Substitutions in an antibody Fv against an archaeal phage protein

The target is a phage protein from Archaea, or possibly one domain of it: MSENLNVTLCYYGISPWEIEVLYGFLNSHFTIIQDEIEANDDDFVSFLDVDIPLTFNDAFFQWFDFKRWEKVKAVFKEMKRRRGSGNALKIVINFSGNPKIGFTIDTEDKQWFDNAIEKIDSVLELLPYHLDPQKIPSDVTEVSYKFDSKSIRWRLNTASSAEKQFMFKGDSWKEIK

The starting Fv is: VH: QVQLVQSGAEVKKPGSSVKVSCKASGGLLFDSSVSWVRQAPGQGLEWMGWIRIRTGNTNYAQKFQGRVIITADESSNTAYMELNSLKSEDTAVYYCAKKKKNRNRRQSDQVGVGLAIWGQGTMVTVSS VL: DIVLTQTPLSLPVSLGDQASISCRSSQSLVDSQGNNKLHWYLQKPGQSPKLLIYKASNRASGVPDRFSGSGSGTDFTLKISRVEAEDLGVYFCSQRVDPKTITFGAGTKLELK

In silico complex, binder last:
């Protein structure tokens, strides 16, 4: 049995029942910290930030089990289905590590929302190329991805260090001044 | 501190189009939606639409449906509002505006509510 | 569409007066968490609008405590306890209870007698 690994669920506009279902799929492997916050983003009726205290890699998915991961993804897709296009939902999924890896899913269209959710684990094959020390700025602590609906894939978006922020464009990282 | 800087004033003829730009500096434009709001001389504020730049999703006020196109270019940190088939009653100052980014996604400090950051405005005059 | 009706449209004052501005909504502005999605802006002459109050009663950063907002549901009030010269301008209420759309009231001009 692993030591207590804390998943934090930070949210607003998510029903207690939805949180309870998600909790049920996570509780076998994690201690779940629930943090319901007051709405703080006018763009979204509903918000869920999932902070996973493990590195985004093959070992995580072997340990957590891909079948259980499929069920977690199904919960996120059902949250979107229940809200439709009229009730904007944002889900952020973060994995710890150096760097931290983040995925933001905020597409209003359900098909693109579901595609984004389903393709998160496809990023695993790209990590060696995306996190190449020769290409990534030194001392980056966080990398985030954006889902591109035109190509139907996750793409590098932003990165940050303690004092700098970067945007990925033109196949390289550019500092945002 | 994110600042929004808009393109300069324009004089247009009826029937033409105008495209106003809104560039962010000191931060990322695409961390929240960007709204366009206009104000005719001596009149109130009129919301035209917004764009969620990360996804490209837009929503337009019914009055402007079919005439307004809001776009963005993430690489240049710039949003655009294009208004077609201009009439004299489209003479107005056009603003871009956005909410502040939450400093920490888990904080409940409420900084991401309301339009806290506004461009300086762009005067568009439509006259024959 | 949600309609916001502001009263009065013009409010002449002397410096030091208390001022009160009303905003009434055609529909409830309460979201699923019980928050009132009503905001107040001040536009000073020649300037862009500036956010004063968000979610009915919360002062934005840097806004003096002489400004206070109150109300819920459909009826909202902005009060200025002692009007100063820098407070002159047009006050707008605005709503975004549904993230898809934003509307503004017609404005209330606060001006010297």
């Amino acid at each position: 049995m692993s030591e207590n690994l804390n998943v934090t669920l930070c949210y607003y506009g998510i029903s207690p029942w939805e949180i309870e279902v998600l909790y049920g799929f996570l509780n076998s492997h994690f201690t779940i910290i629930q943090d319901e916050i007051e709405a703080n983003d006018d763009d979204f009726v509903s918000f869920l930030d999932v902070d996973i205290p493990l590195t985004f890699n093959d070992a995580f998915f072997q340990w957590f089990d891909f079948k259980r991961w499929e069920k977690v993804k199904a919960v996120f897709k059902e949250m979107k289905r229940r809200r439709g296009s009229g009730n904007a939902l944002k889900i952020v999924i973060n994995f710890s590590g150096n760097p931290k890896i983040g995925f933001t899913i905020d597409t209003e269209d359900k098909q693109w929302f579901d595609n984004a959710i389903e393709k998160i684990d496809s990023v695993l094959e790209l990590l060696p190329y995306h996190l190449d020390p020769q290409k990534i700025p030194s001392d980056v602590t966080e990398v985030s991805y954006k889902f591109d609906s035109k190509s139907i894939r996750w793409r590098l978006n932003t990165a940050s260090s303690a004092e700098k922020q970067f945007m990925f464009k033109g196949d390289s990282w550019k500092e945002i001044k | 501190q994110v600042q929004l800087v808009q393109s300069g004033a324009e004089v247009k003829k009826p029937g033409s189009s105008v495209k106003v730009s809104c560039k962010a500096s000191g931060g990322l434009l695409f961390d929240s939606s960007v709204s366009w709001v206009r104000q005719a001389p001596g009149q109130g504020l009129e919301w035209m639409g917004w764009i969620r730049i990360r996804t490209g999703n837009t929503n337009y006020a019914q009055k402007f449906q079919g005439r307004v196109i809001i776009t963005a270019d993430e690489s240049s940190n710039t949003a655009y509002m294009e208004l077609n088939s201009l009439k004299s009653e489209d003479t107005a100052v056009y603003y871009c505006a956005k909410k502040k980014k939450n400093r920490n996604r888990r904080q409940s400090d409420q900084v991401g509510v309301g339009l806290a950051i506004w461009g300086q405005g762009t005067m568009v005059t439509v006259s024959s | 569409d949600i309609v916001l009706t502001q009263t009065p449209l013009s409010l002449p004052v002397s410096l030091g007066d208390q001022a009160s501005i009303s905003c009434r909504s055609s529909q409830s502005l309460v979201d699923s968490q019980g928050n009132n999605k009503l905001h107040w802006y001040l536009q000073k002459p020649g300037q862009s609008p500036k956010l004063l109050i968000y979610k009915a009663s919360n002062r934005a950063s840097g806004v003096p405590d002489r400004f206070s907002g109150s109300g819920s549901g459909t009826d909202f009030t902005l009060k200025i306890s002692r009007v100063e010269a820098e407070d002159l301008g047009v006050y707008f209420c605005s709503q975004r209870v549904d993230p898809k759309t934003i509307t503004f009231g017609a404005g209330t001009k606060l001006e010297l007698k």

Every structure and effect described here comes from computational prediction, and none has been measured.

The first variant, H:S33Y/L:R96I, is predicted to be strongly deleterious. (H: and L: mark the antibody's heavy and light chains, each numbered sequentially; target residues have no prefix.) In the starting design, H:S33 in CDR-H1 hydrogen bonds to D43, and L:R96 in CDR-L3 forms a salt bridge with the same aspartate while resting against D42. The variant yields no reliable binding geometry, plausibly because a bulky ring and a hydrocarbon replace two partners suited to a carboxylate. The starting design remains the incumbent, the best design so far and the parent of the next variant.

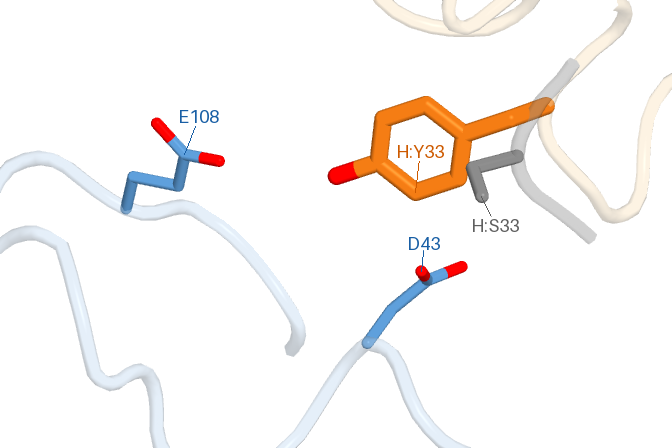
H:S33Y is shown with D43 and E108, with the old side chain in gray, the new one in orange and target residues in blue. Throughout, dashed lines are the polar contacts of just the one model drawn; the text follows the consensus of the predictions, so the two can differ.

H:N102L/H:G114K also comes out far behind in the prediction. In CDR-H3, H:N102 hydrogen bonds to N40, and the backbone of H:G114 to D42. Leucine has no polar side chain to offer, and lysine may not fit where glycine approaches the target so closely. With no dependable model of the complex, neither explanation can be checked.

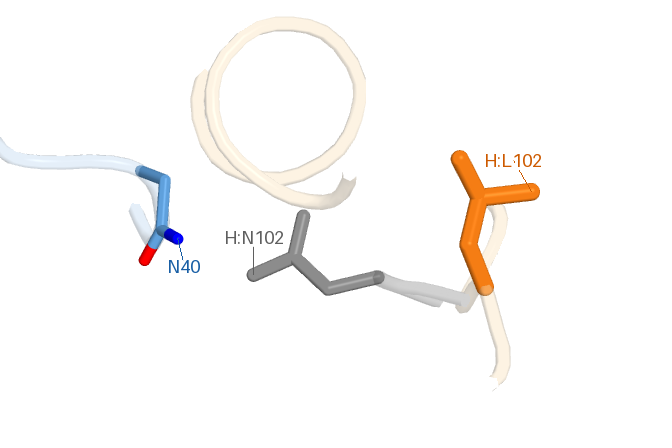
H:N102L is shown with N40, with the variant laid onto the earlier design's pose.

H:L28V/H:N102Q is predicted to be neutral. Valine in CDR-H1 touches I176 just as leucine does. Glutamine stays against N40 but loses the hydrogen bonds of asparagine, which suggests that those bonds are dispensable. Like any neutral variant, this one is not carried forward.

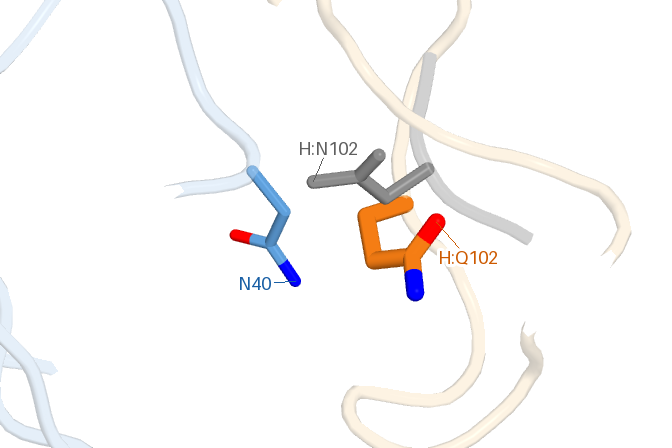
H:N102Q is shown with N40.

H:N57T/L:N35R performs on a par with the incumbent in silico. Threonine in CDR-H2 preserves the contact with E108. In CDR-L1, arginine reaches E38, which asparagine only grazes, and forms a salt bridge. However, L:K55, already paired with E38, loses its hydrogen bond to the A39 backbone, so the gain and loss may cancel.

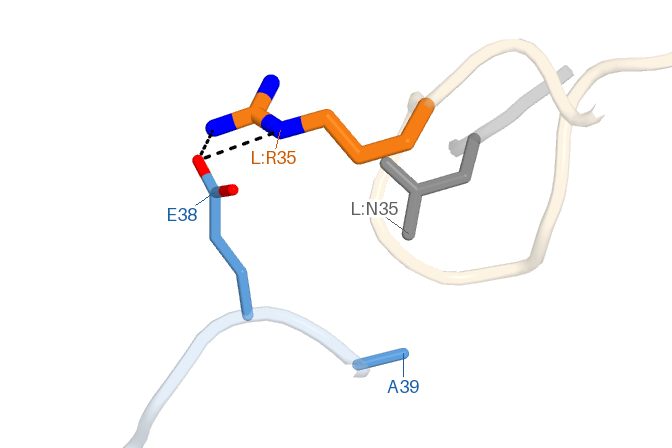
L:N35R is shown with E38 and A39.

With H:F30H/H:R105M, the prediction hardly moves. Histidine in CDR-H1 keeps the contact of phenylalanine with T158 but loses M167. Methionine in CDR-H3 gives up the salt bridge to D49 and lies against F47, so a nonpolar contact may be compensating for the ionic one.

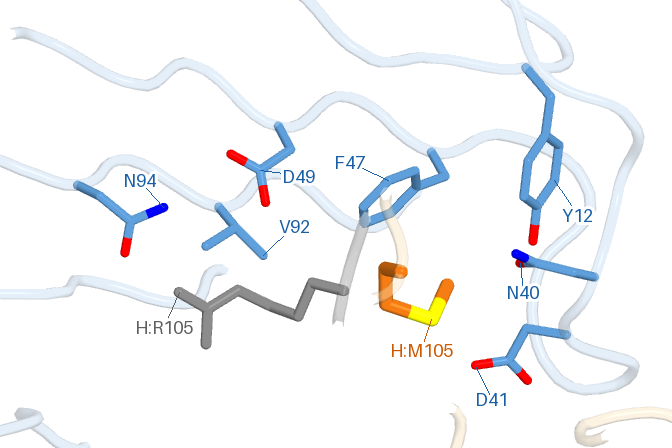
H:R105M is shown with nearby target residues, including F47, D49 and N94.

H:F30Y/L:R96Y underperforms severely in silico. The complex cannot be modelled with confidence. The first substitution adds only a hydroxyl to the ring beside T158 and M167, whereas the second removes the charge facing D43. Both variants lacking L:R96 have now fallen far behind, which casts suspicion on that loss, although each carries another substitution.

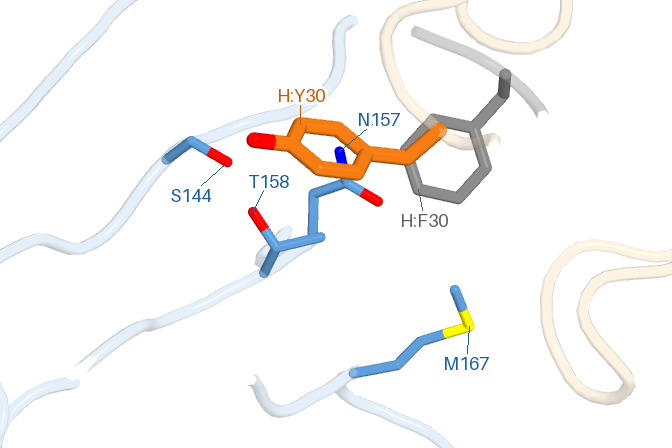
H:F30Y is shown with S144, N157, T158 and M167.

H:K100P/H:Q110H comes out level in the prediction. Neither CDR-H3 position makes a lasting contact with the target before or after substitution. The loop appears to tolerate even the restricted backbone of proline here.

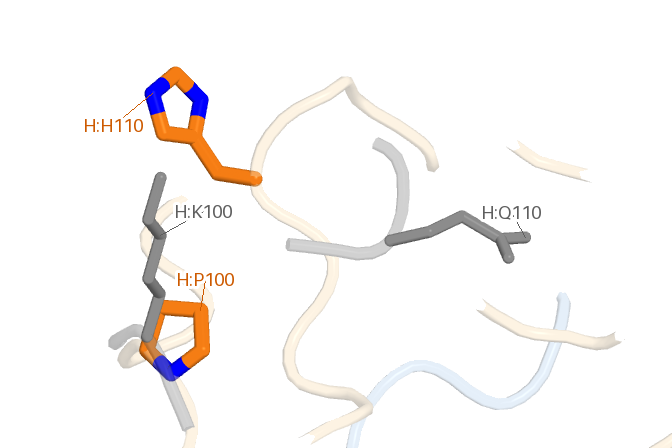
H:Q110H and H:K100P are shown with the old binder laid onto the new pose and no target residue near enough to draw.

H:L28F/H:V111T is predicted to be beneficial. Where leucine reaches only I176, phenylalanine spreads across T158, Q165, F166, M167 and I176. A broad aromatic ring suits this partly hydrophobic surface, and it is the likelier source of the gain because position H:111 stays clear of the target. Still, the substitutions are not tested separately, and CDR-H3 also adjusts: H:R105 gains a backbone hydrogen bond to N40, while H:G112 loses one to D42. Both substitutions enter the incumbent.

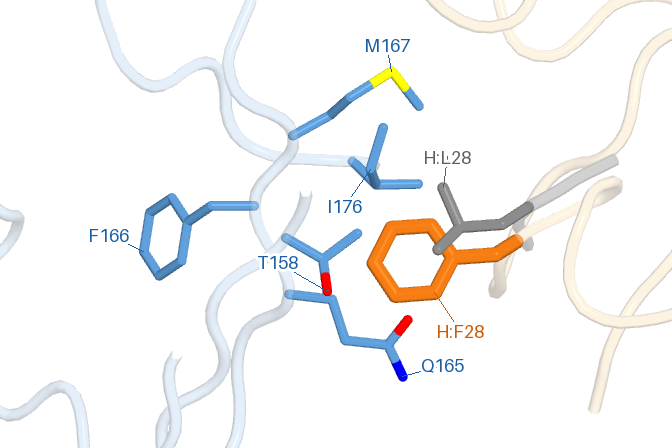
H:L28F is shown with T158, Q165, F166, M167 and I176.

The predicted effect of H:S33T/H:N57Y is neutral. Threonine retains the hydroxyl of serine and the hydrogen bonds to D43, adding some packing against that residue. Tyrosine lies against E108 much as asparagine does. Both sites keep their existing partners, and the extra bulk brings no evident benefit.

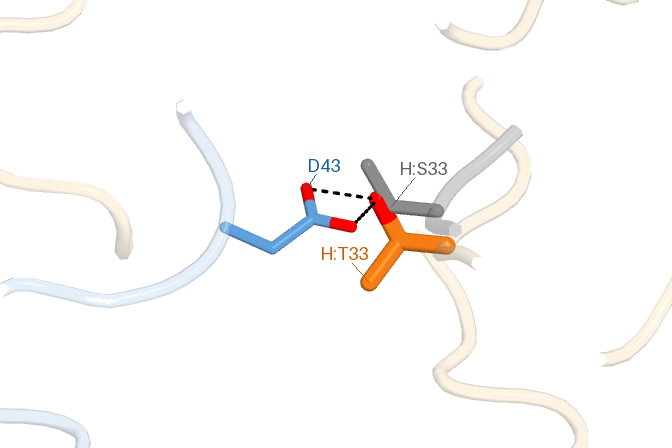
H:S33T is shown with D43.

H:F30I/H:V113A neither gains nor loses ground in silico. Isoleucine leaves T158 and M167 for K146, while the shorter alanine in CDR-H3 loses contact with N40 and only brushes D42. Elsewhere, H:R105 trades F47 and N94 for C10 and a salt bridge with D51, and L:K37 pairs with D42. The contacts are redistributed without net advantage.

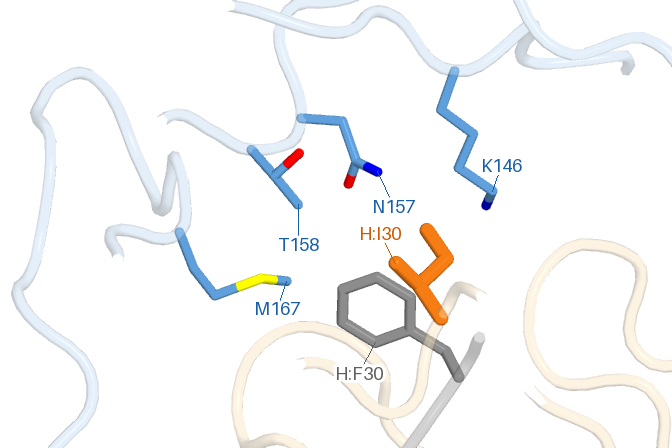
H:F30I is shown with K146, N157, T158 and M167.

H:R105Y/H:G112S comes out behind in the prediction. Tyrosine still lies against F47 and D49, but lacks the salt bridge to D49 and the hydrogen bonds to N94 and N40 made by H:R105. Serine, like glycine, scarcely engages the target. Since the earlier methionine variant is neutral, lost charge alone is an incomplete explanation; the rigid ring may fit less well, or the loop may need the flexibility of glycine.

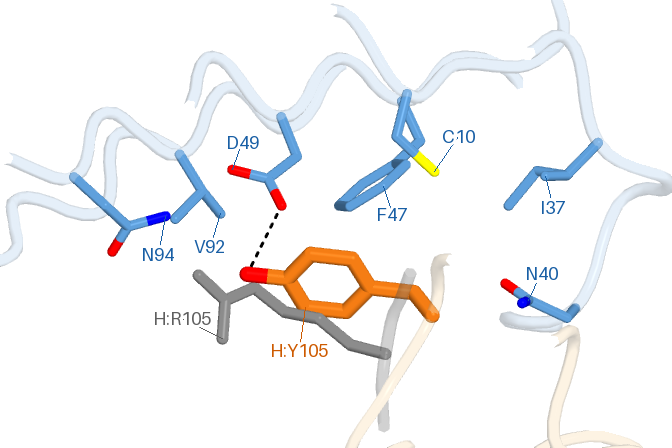
H:R105Y is shown with nearby target residues, including N40, F47, D49 and N94.

For H:F28M/L:K37E, the predicted effect is strongly deleterious. No trustworthy arrangement of the complex emerges. Methionine removes the ring that spans T158 to I176, and glutamate reverses a CDR-L1 charge at the edge of D42. Because leucine and valine at H:28 both support a modelled complex, repulsion from the acidic target loop is the more plausible cause.

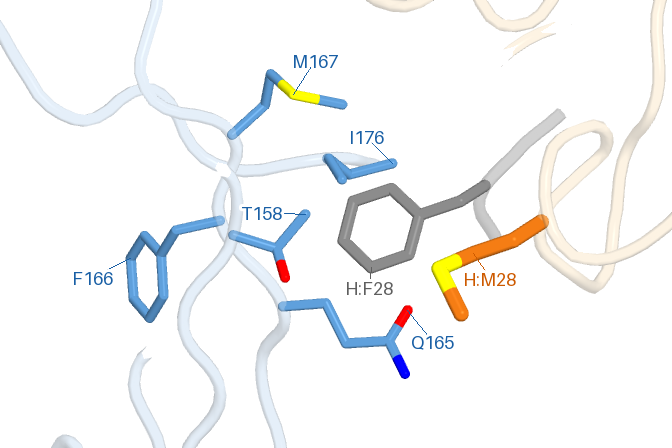
H:F28M is shown with T158, Q165, F166, M167 and I176.

H:F30I/L:Q33N outperforms the incumbent in silico. Isoleucine again moves from T158 and M167 to K146. In CDR-L1, the shorter amide hydrogen bonds to the backbone of V45 in place of I37 and A39. Meanwhile H:N102 regains its bond to N40, and H:R105 loses its bonds to N40 and N94 but escapes the like charge of H:K100. The earlier neutral result with H:F30I points toward L:Q33N, although H:V113A could have masked a benefit there. Both substitutions are carried forward.

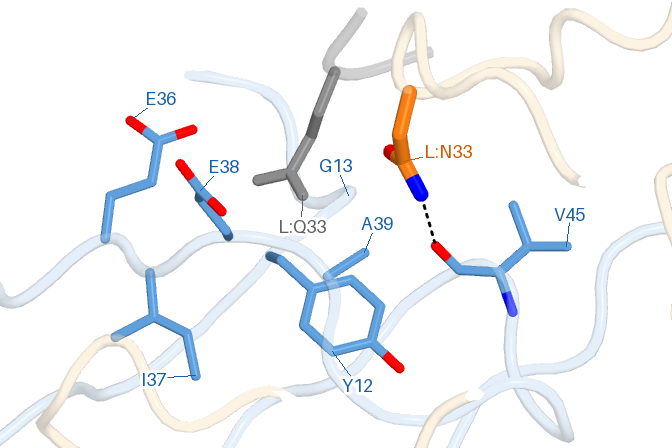
L:Q33N is shown with nearby target residues, including I37, E38, A39 and V45.

H:I30H/H:Q110H is predicted to be deleterious. Histidine at H:30 abandons K146 and only skims N157, T158 and M167. At H:110, histidine gains a hydrogen bond and packing with E38, while H:N102 no longer packs against N40. Each histidine has appeared in a neutral variant, so the cost may lie in giving up the isoleucine contact in this particular background.

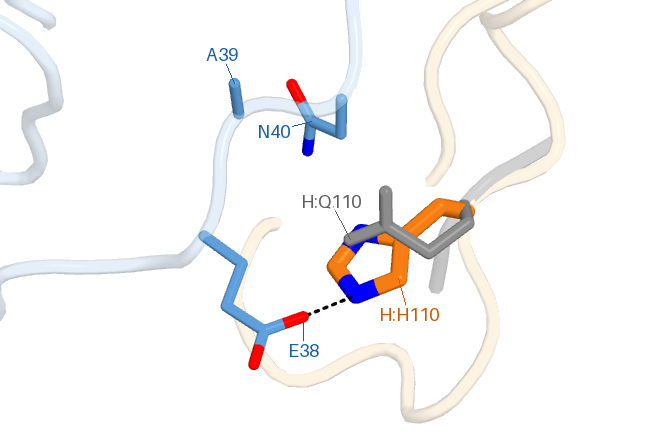
H:Q110H is shown with E38, A39 and N40.

H:T55S/H:R105K comes out ahead in the prediction. Lysine keeps the contact with C10 and forms salt bridges with both D49 and D51, whereas the incumbent's arginine pairs only with D49. Its compact charged tip may fit better between the carboxylates. In CDR-H2, serine keeps T107 but releases D106, against which H:R52 and H:R54 now pack, and H:N57 gains a hydrogen bond to the E108 backbone. Either substitution could contribute, and both are retained.

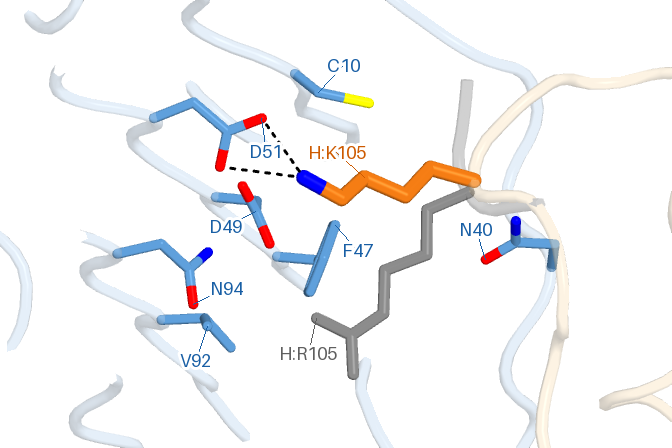
H:R105K is shown with nearby target residues, including C10, D49 and D51.

The best design overall is H:L28F/H:F30I/H:T55S/H:R105K/H:V111T/L:Q33N, which is modelled with a confident interface and far outperforms the starting Fv in silico. Its sequence is: VH: QVQLVQSGAEVKKPGSSVKVSCKASGGFLIDSSVSWVRQAPGQGLEWMGWIRIRSGNTNYAQKFQGRVIITADESSNTAYMELNSLKSEDTAVYYCAKKKKNRNKRQSDQTGVGLAIWGQGTMVTVSS VL: DIVLTQTPLSLPVSLGDQASISCRSSQSLVDSNGNNKLHWYLQKPGQSPKLLIYKASNRASGVPDRFSGSGSGTDFTLKISRVEAEDLGVYFCSQRVDPKTITFGAGTKLELK

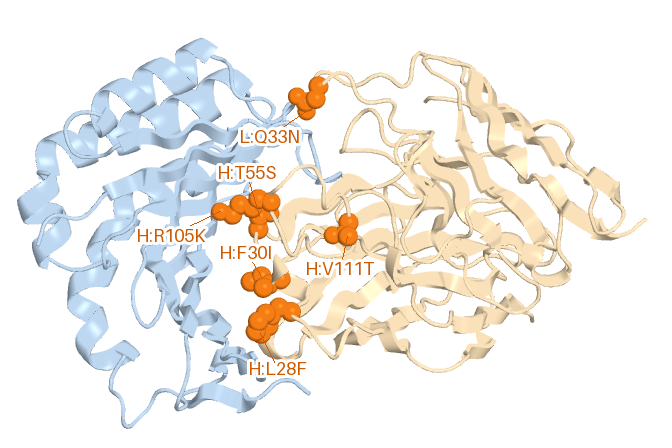
The final complex is shown with the target in pale blue, the binder in pale orange and the side chains that differ from the start as orange spheres.

The predictions favor a binder that meets this target's acidic surface with positive charges and hydrogen bond donors. Around the loop from E38 to D43, L:K55 pairs with E38, H:K99 with D41, L:K37 with D42 and L:R96 with D43. A small hydroxyl side chain at H:33 also serves D43, and the backbones of glycines H:112 and H:114 bond to D42. Beyond this loop, the favored design places lysine at H:105 for D49 and D51, and arginines at H:52 and H:54 for E108 and D106, with a small serine at H:55.

Uncharged contacts complete the favored interface: phenylalanine at H:28 over the patch around F166, M167 and I176, isoleucine at H:30 against K146, and a short amide at L:33 facing the V45 backbone. Positions H:57 and H:100 appear permissive. Although every result comes from paired substitutions, the predictions argue most strongly against removing the charge at L:96, placing an acid at L:37, or adding bulk at H:33 or H:114, and more mildly against tyrosine at H:105. An added salt bridge or hydrogen bond does not by itself ensure a predicted gain, since neighboring contacts often shift with it.